Target, an antitoxin VbhA domain-containing protein from Gordonia: MTDHRPELRFSAALTPLTARQKADLIGTLGSAMHEGLDPDDEFVATMVALRLGDLSRDELLATWRRA

Starting design, an 83-residue minibinder: SLRKIVIIYLFDSLGKDKALDILYEVAEKRGIKVEKKGKGLSKDEKIAEGVKIMLELDDEIAEEIMDKLLEVDEKKRKKKKKQ

Predicted complex (target, then binder):
Amino acid sequence: MTDHRPELRFSAALTPLTARQKADLIGTLGSAMHEGLDPDDEFVATMVALRLGDLSRDELLATWRRA
Amino acid sequence: SLRKIVIIYLFDSLGKDKALDILYEVAEKRGIKVEKKGKGLSKDEKIAEGVKIMLELDDEIAEEIMDKLLEVDEKKRKKKKKQ
């Protein structure tokens, strides 16, 4: 298993997503890595929650303000 | 880091062109001049442009753009669920 492939590295975190949602998020993670980010499990879990509607708009804005 | 991550997510979720249009629309409404480069940019360049602009804007304006992006994304997901 290669640690640089997001579909392999984050497979457990991506499990709740549909195949289409997984493909989209994997592409987004690739773009983030291309921009020099190093996504971790917390980052991926946050993006999955946003995609599933489990994270509210207010919660995300609060997270943004803390950063 | 976290701000970049959220920006990248929303751009991918809405589509890079739609997200940039929203960003430009809100910025122009607030009287902020932003150079519109969207036609000539690659997918990765559109994300980098959006990140750059969002990080350079005053926090109030950036939060307004974030709020709008999240609102559009939420409505899109609810609309699909109802159908």
């Amino acid at each position: 298993m290669t640690d640089h492939r997001p579909e392999l590295r984050f497979s457990a975190a991506l499990t709740p997503l549909t195949a289409r949602q997984k493909a989209d998020l994997i592409g987004t993670l690739g773009s983030a890595m291309h921009e020099g980010l190093d996504p971790d499990d917390e980052f991926v879990a946050t993006m999955v929650a946003l995609r599933l509607g489990d994270l509210s708009r207010d919660e995300l804005l609060a997270t943004w303000r803390r950063a | 880091s976290l701000r970049k991550i959220v920006i990248i997510y929303l751009f991918d979720s809405l589509g890079k062109d739609k997200a940039l249009d929203i960003l430009y629309e809100v910025a122009e409404k607030r009287g902020i001049k932003v150079e519109k480069k969207g036609k000539g940019l690659s997918k990765d360049e559109k994300i980098a442009e959006g990140v750059k602009i969002m990080l350079e804007l005053d926090d109030e304006i950036a939060e307004e753009i974030m709020d709008k992006l999240l609102e559009v994304d939420e409505k899109k997901r609810k609309k699909k669920k109802k159908q």

The site was mostly helical. Target L25, L29, F43, M47, L60, L61 and W64 supplied nonpolar surface, alongside the loop from G36 to P39, acidic D24 and E35, and basic R51, R57 and R65. The starting binder engaged it mainly through helices 1 and 4.

All structures and binding outcomes here are predictions, unsupported by affinity measurements. Each round changed binder residues in the incumbent, the best design so far, and changes were discarded unless noted.

## Round 1

R3I and L70K lowered predicted affinity. Binder R3 had lain against target W64 and hydrogen-bonded to its backbone, while binder L70 had touched target R57, L60 and L61. No reliable pose emerged, but isoleucine lacks a side-chain donor, and lysine may have been repelled by target R57.

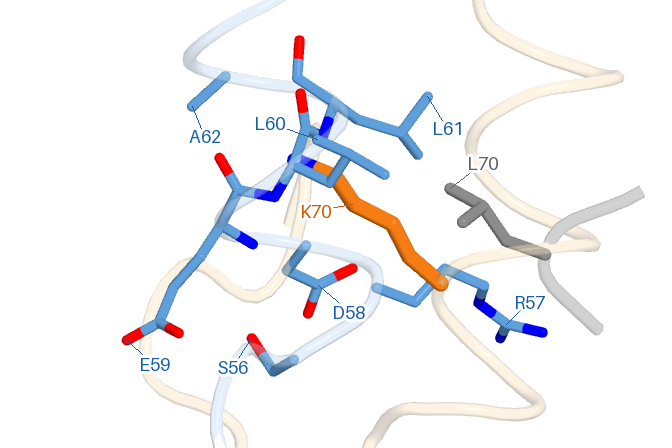
L70K, overlaid on the earlier pose near target R57, L60 and L61, with the old side chain gray, the new orange and the target blue. Throughout, dashed lines are the polar contacts of just the one model drawn; the discussion ignores those that don't recur across predictions.

## Round 2

With S13A, M54H, E63D and L70A, predicted binding was essentially unchanged. Position 54 lost target W64, and the shorter D63 and A70 only grazed target R65 and L61, respectively. The pose shifted, bringing binder I8 against target P39 and F43, which may have compensated.

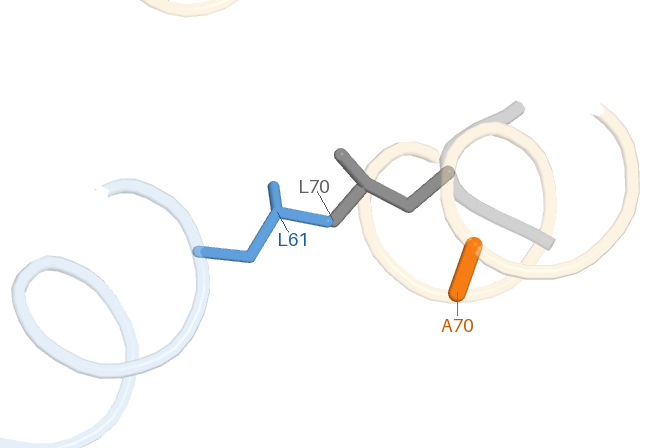
L70A beside target L61, with the old binder overlaid on the new pose.

## Round 3

The predicted effect of K4I, Y9M, I47Y and E71W was negative. The variant could not be placed with confidence. Removing the ring of binder Y9, which had covered target M47, L50 and R51, was one plausible cause.

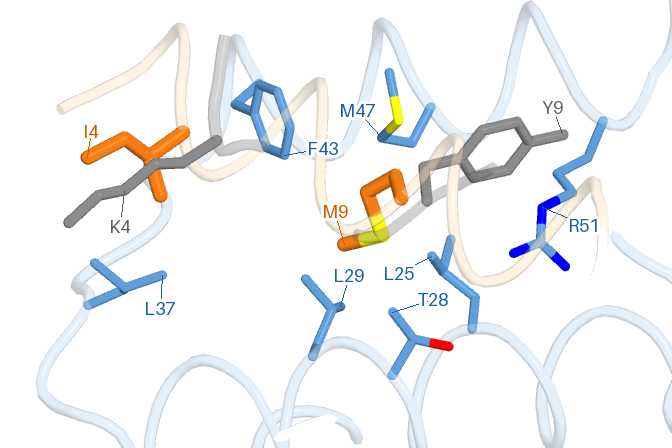
Y9M and K4I with target L37, M47 and R51.

## Round 4

R3Y, V6Y, D12S and D67W gave weaker predicted binding. Binder V6 had sat against target L60 and W64, and binder D67 had paired with target R57. Large rings may have crowded this area, though the pose was too uncertain to tell.

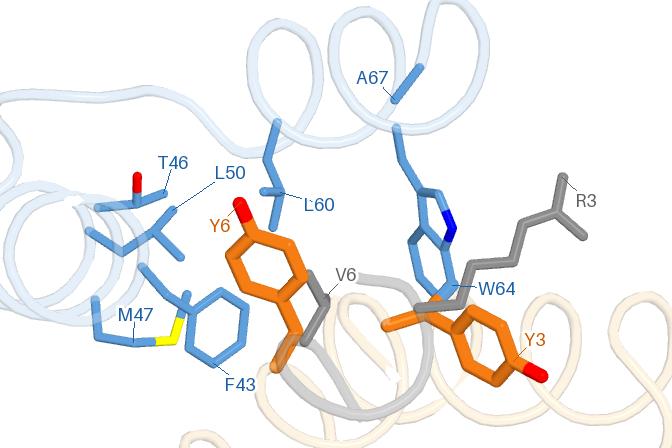
V6Y and R3Y near target F43, L60 and W64.

## Round 5

Predicted affinity was lower with R3Y, I7K and E63P. Binder R3 and I7 had both contacted target W64, and binder E63 had formed a salt bridge with target R65. Proline removes that charge and can distort helix 4, but no dependable model was obtained.

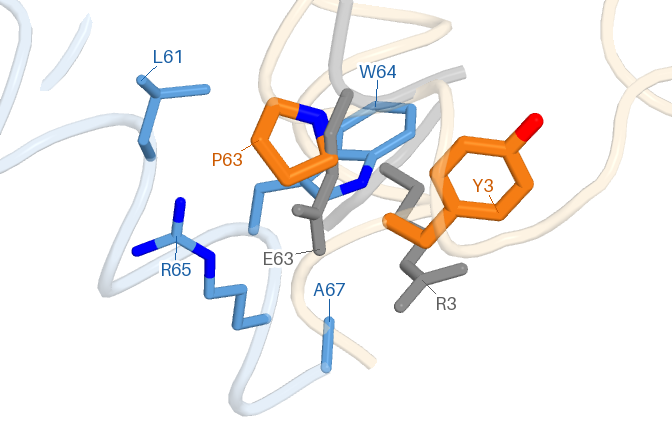
E63P and R3Y, overlaid on the earlier pose by target W64 and R65.

## Round 6

R3M, I8Y and A48R had a neutral predicted effect. Binder M3 stayed against target W64 without the hydrogen bond. Binder Y8 spread from target A32 to S31, E35 and L37, and binder R48 paired with target E35. These gains may have offset losses at target L50 and W64.

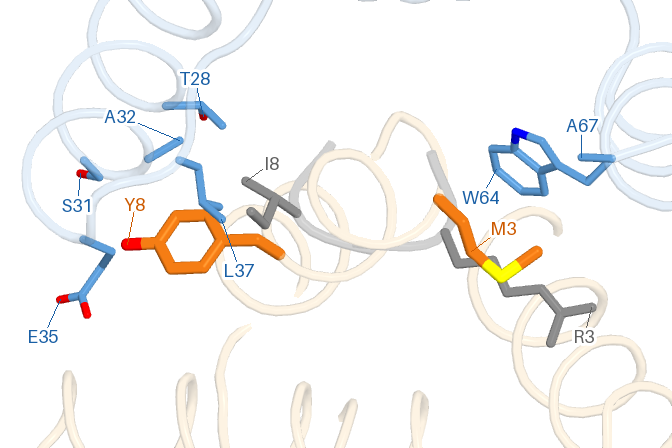
I8Y and R3M with target A32, E35, L37 and W64.

## Round 7

With Y9F and R77Q, predicted binding was much stronger. Binder F9 gave up the tyrosine's hydrogen bond to the backbone of target R51, kept its packing and also reached target L25 and T28, suggesting that this hydrophobic patch suited a plain ring. Binder Q77 settled against target R51, where arginine had brought a like charge. Both changes were kept, their separate contributions unknown.

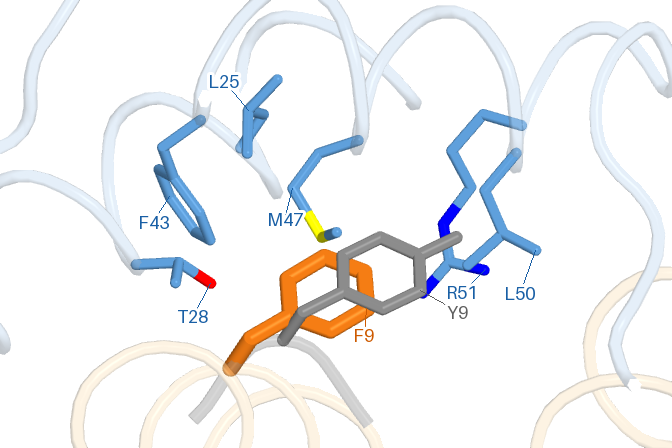
Y9F among target L25, T28, M47 and R51.

## Round 8

V6I, D12N, M66I and E71K raised predicted affinity. Binder I6 retained target W64, and binder I66 added target L61 to its W64 contact, perhaps tightening the nonpolar fit. However, binder N12 lost the hydrogen bond to target T28, and binder K71 put positive charge near target R57, so contacts explained the gain only partly. The variant became the incumbent.

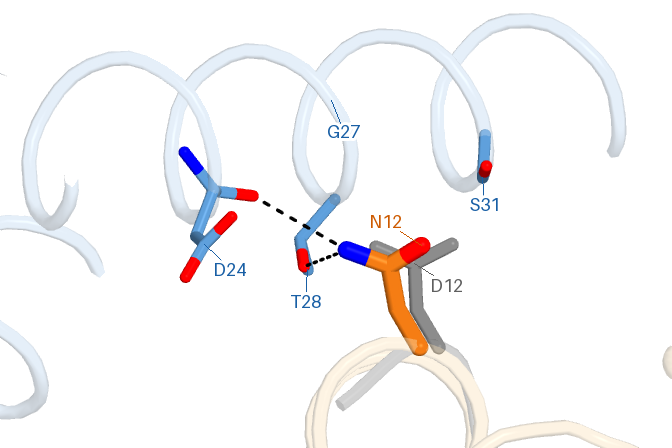
D12N near target G27 and T28.

## Round 9

The predicted effect of R3N, S13E and D73Q was strongly negative. Binder S13 had hydrogen-bonded to target R51, and binder D73 had formed a salt bridge with it. No trustworthy pose remained; neutralizing D73 or shortening R3 beside target W64 could have contributed.

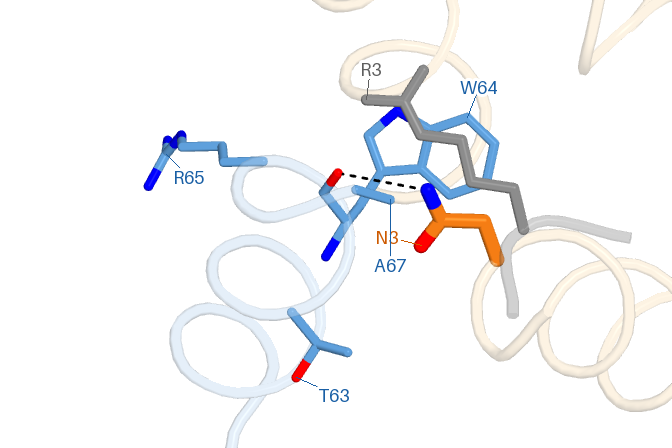
R3N near target W64, R65 and A67.

## Round 10

R3Y and F9L made predicted binding much weaker. The variant's placement was unresolved. Leucine may have underfilled the space that binder F9 occupied between target L25, T28 and M47, while tyrosine could not offer the flexibility of arginine beside target W64.

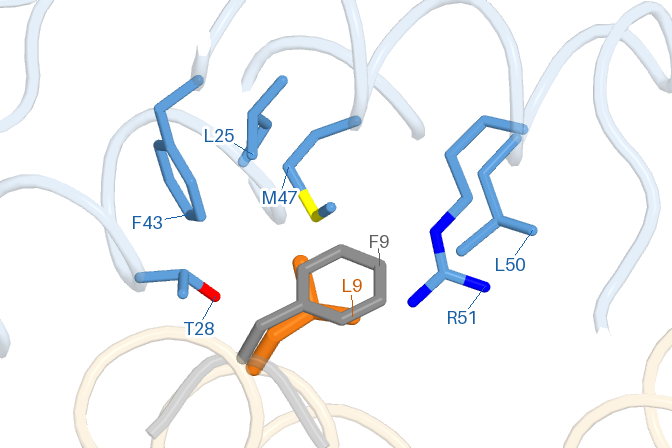
F9L among target L25, T28, M47 and R51.

## Round 11

Predicted affinity was higher with L2M, I5N and D44I. Binder M2 reached target F43 and T63 as well as A67. Binder N5 lost target P39 but kept L37 and F43 and hydrogen-bonded to the D38 backbone, suggesting that a small amide suited the loop edge. Binder I44 traded a hydrogen bond to target H34 for packing against E35. All three were carried forward.

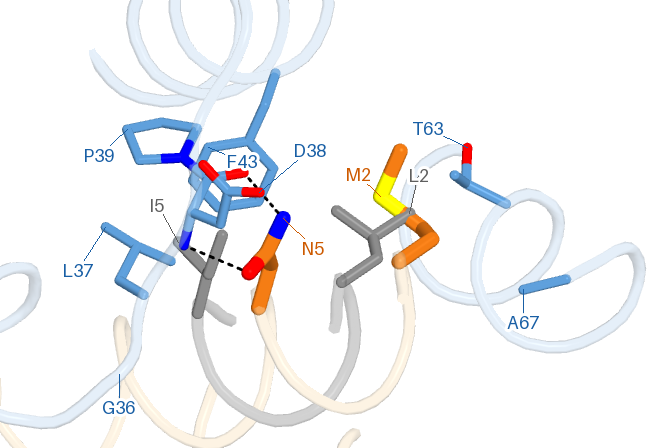
I5N and L2M with target L37, D38, F43 and T63.

## Round 12

R3W, N5L, E63V and E74L sharply lowered predicted affinity. Binder positions 3 and 5 lost their hydrogen bonds to the target backbone, and positions 63 and 74 lost salt bridges to target R65 and R57. All four replacements still touched the target, but nonpolar contact apparently could not substitute.

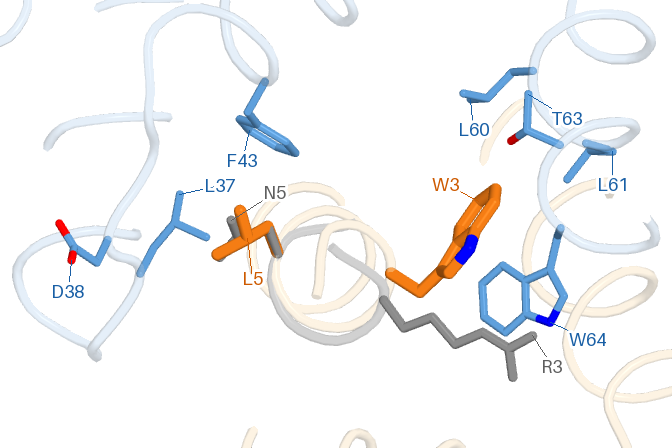
N5L and R3W with target L37, D38, F43 and W64.

## Round 13

With R3L, N5F, K43Y and I44N, predicted binding was far weaker. Binder F5 gained target A32 and P39, and binder Y43 hydrogen-bonded to target S31. Yet positions 3 and 5 again lost their bonds to the target backbone, probably outweighing those gains.

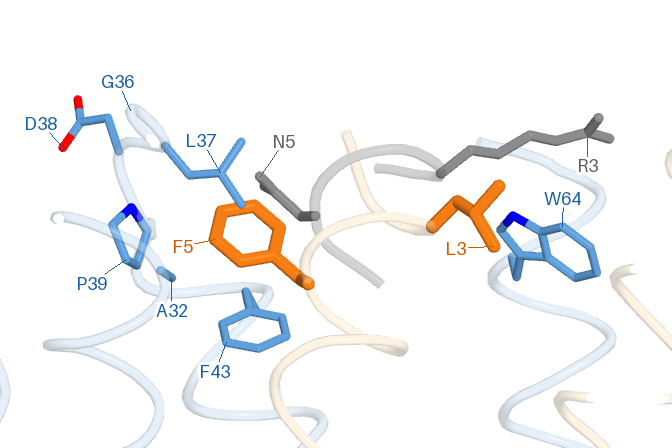
N5F and R3L with target D38, P39, F43 and W64.

## Round 14

M2S and R3D had a large negative predicted effect. Binder S2 left target F43, T63 and A67 and merely brushed W64. Binder D3 hydrogen-bonded to target W64 but lost the backbone bonds, as expected of a carboxylate, which cannot donate to carbonyls.

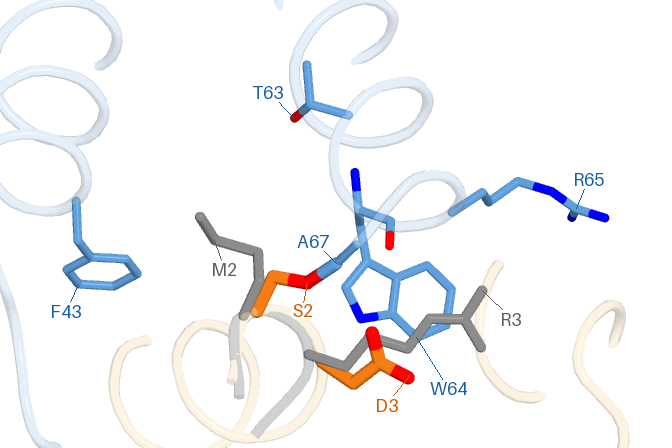
R3D and M2S near target T63, W64, R65 and A67.

## Round 15

Predicted binding was weaker with I44H, E63M, D67E and Q77R. Binder M63 exchanged the salt bridge to target R65 for contact with L61 and W64, and binder E67 left target L61. Binder R77 paired with target D24 but sat near R51, where repulsion may have offset the benefit.

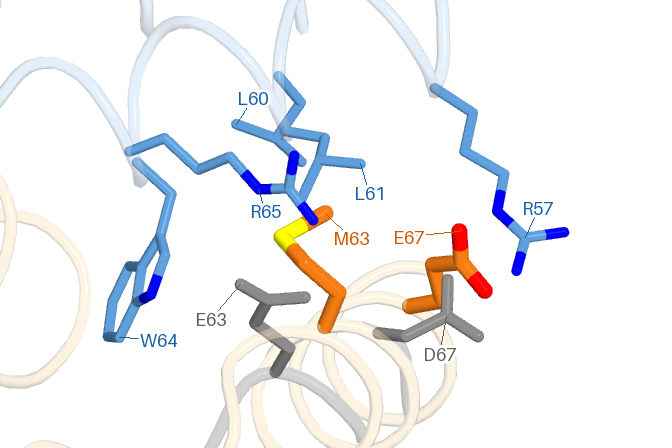
E63M and D67E near target R57, L61, W64 and R65.

## Round 16

K36R, I61K and K82A left predicted affinity about level. None of these loop or helix 4 positions consistently touched the target before or after, which probably explained the tolerance.

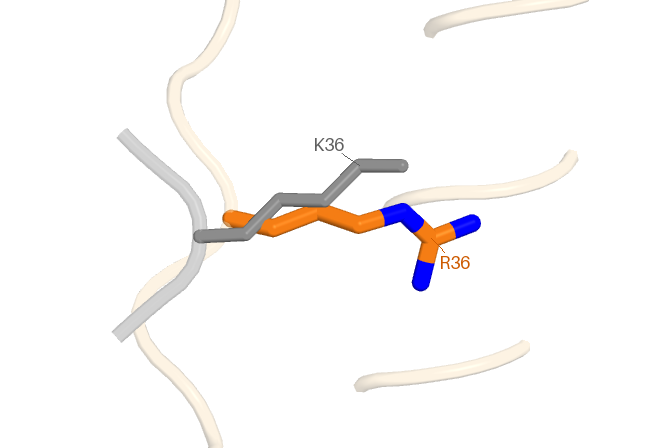
K36R, with no target residue close enough to draw.

## Round 17

N5W, F9M, E63M and D73W gave much lower predicted affinity. Binder W5 lost its bond to the target loop and reached L29 and F43, which position 9 no longer touched. Salt bridges to target R65 and R51 also disappeared. The added bulk apparently replaced neither the ring at position 9 nor the polar contacts.

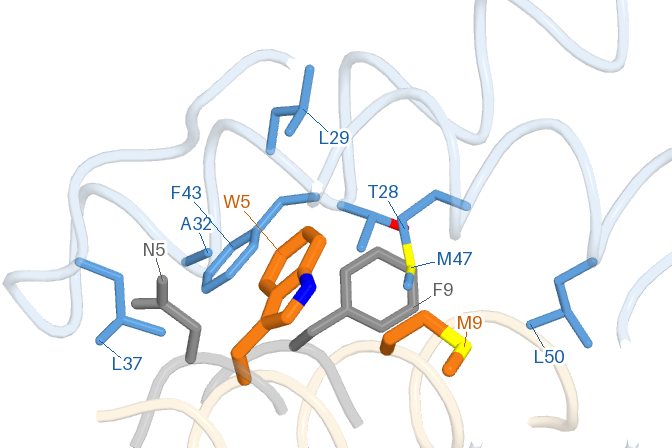
F9M and N5W among target T28, L29, F43 and M47.

## Round 18

The predicted effect of I44V, I47Y, E74D and Q77M was negative. Binder V44 lost target E35, but binder Y47 still touched it, binder D74 kept the salt bridge to target R57, and binder M77 contacted target D24 and R51. Methionine may have suited those charged neighbors poorly, though the contacts offered no clear cause.

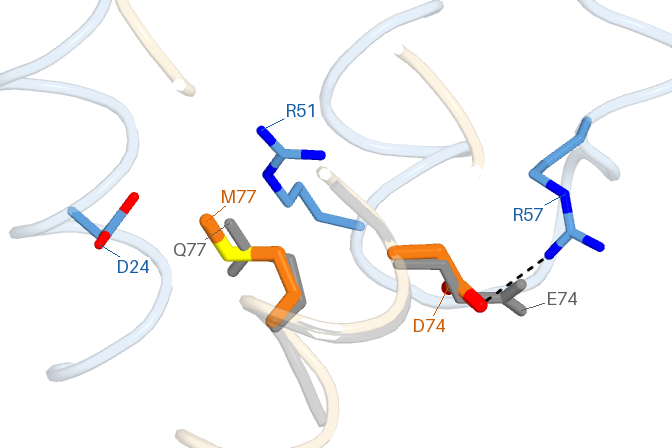
Q77M and E74D with target D24, R51 and R57.

## Round 19

I7Y, F9Y, E63S and K80M greatly weakened predicted binding. Binder Y7 lost target W64, and positions 63 and 80 lost salt bridges to target R65 and D24. Binder Y9 kept most of its packing and hydrogen-bonded to target R51, so its hydroxyl could not be singled out.

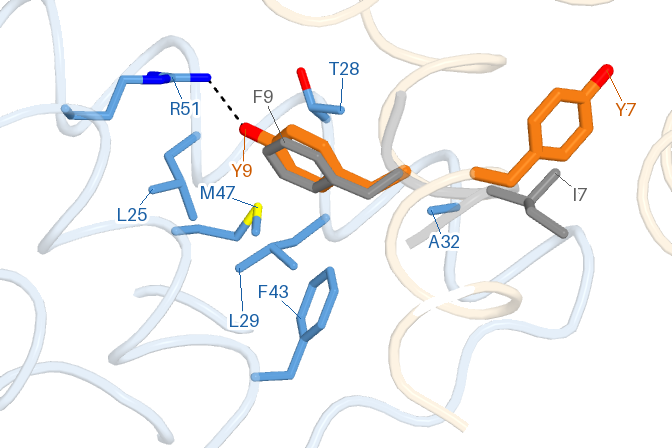
F9Y and I7Y with target L25, F43, M47 and R51.

## Final design

The best design came from round 11 and carried L2M, I5N, V6I, Y9F, D12N, D44I, M66I, E71K and R77Q. Its interface was confidently modelled, and its predicted binding was much stronger than that of the starting design.

Final sequence: SMRKNIIIFLFNSLGKDKALDILYEVAEKRGIKVEKKGKGLSKIEKIAEGVKIMLELDDEIAEEIIDKLLKVDEKKQKKKKKQ

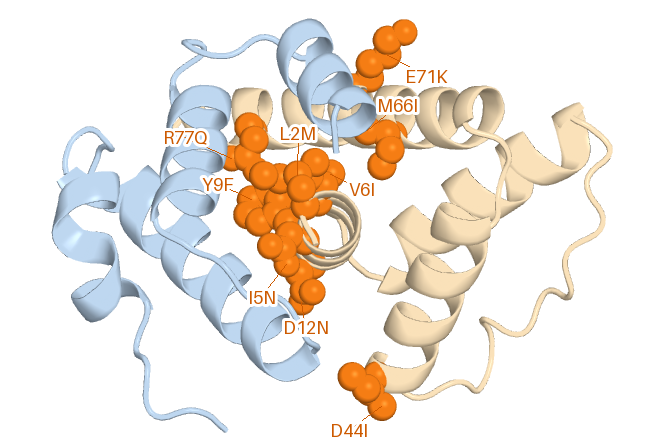
The final complex, with the target pale blue, the binder pale orange and side chains differing from the start as orange spheres.

Because changes came in groups, individual preferences remained inferences. The predictions favored binder F9 in the patch formed by target L25, L29, F43 and M47, binder M2 against target F43 and T63, and isoleucines at binder positions 6, 7 and 66 around target W64. They also favored side chains that hydrogen-bond to the target backbone: binder N5 at target D38, and binder R3 at target W64 and R65. Only methionine replaced R3 in a variant without a predicted loss.

At the rim, the predictions favored binder E63, D73 and E74 opposite target R65, R51 and R57, binder K80 opposite target D24, and neutral Q77 beside target R51. They argued against shrinking positions 2 or 9, placing bulky hydrophobic residues at position 5, and trading rim salt bridges for nonpolar contact.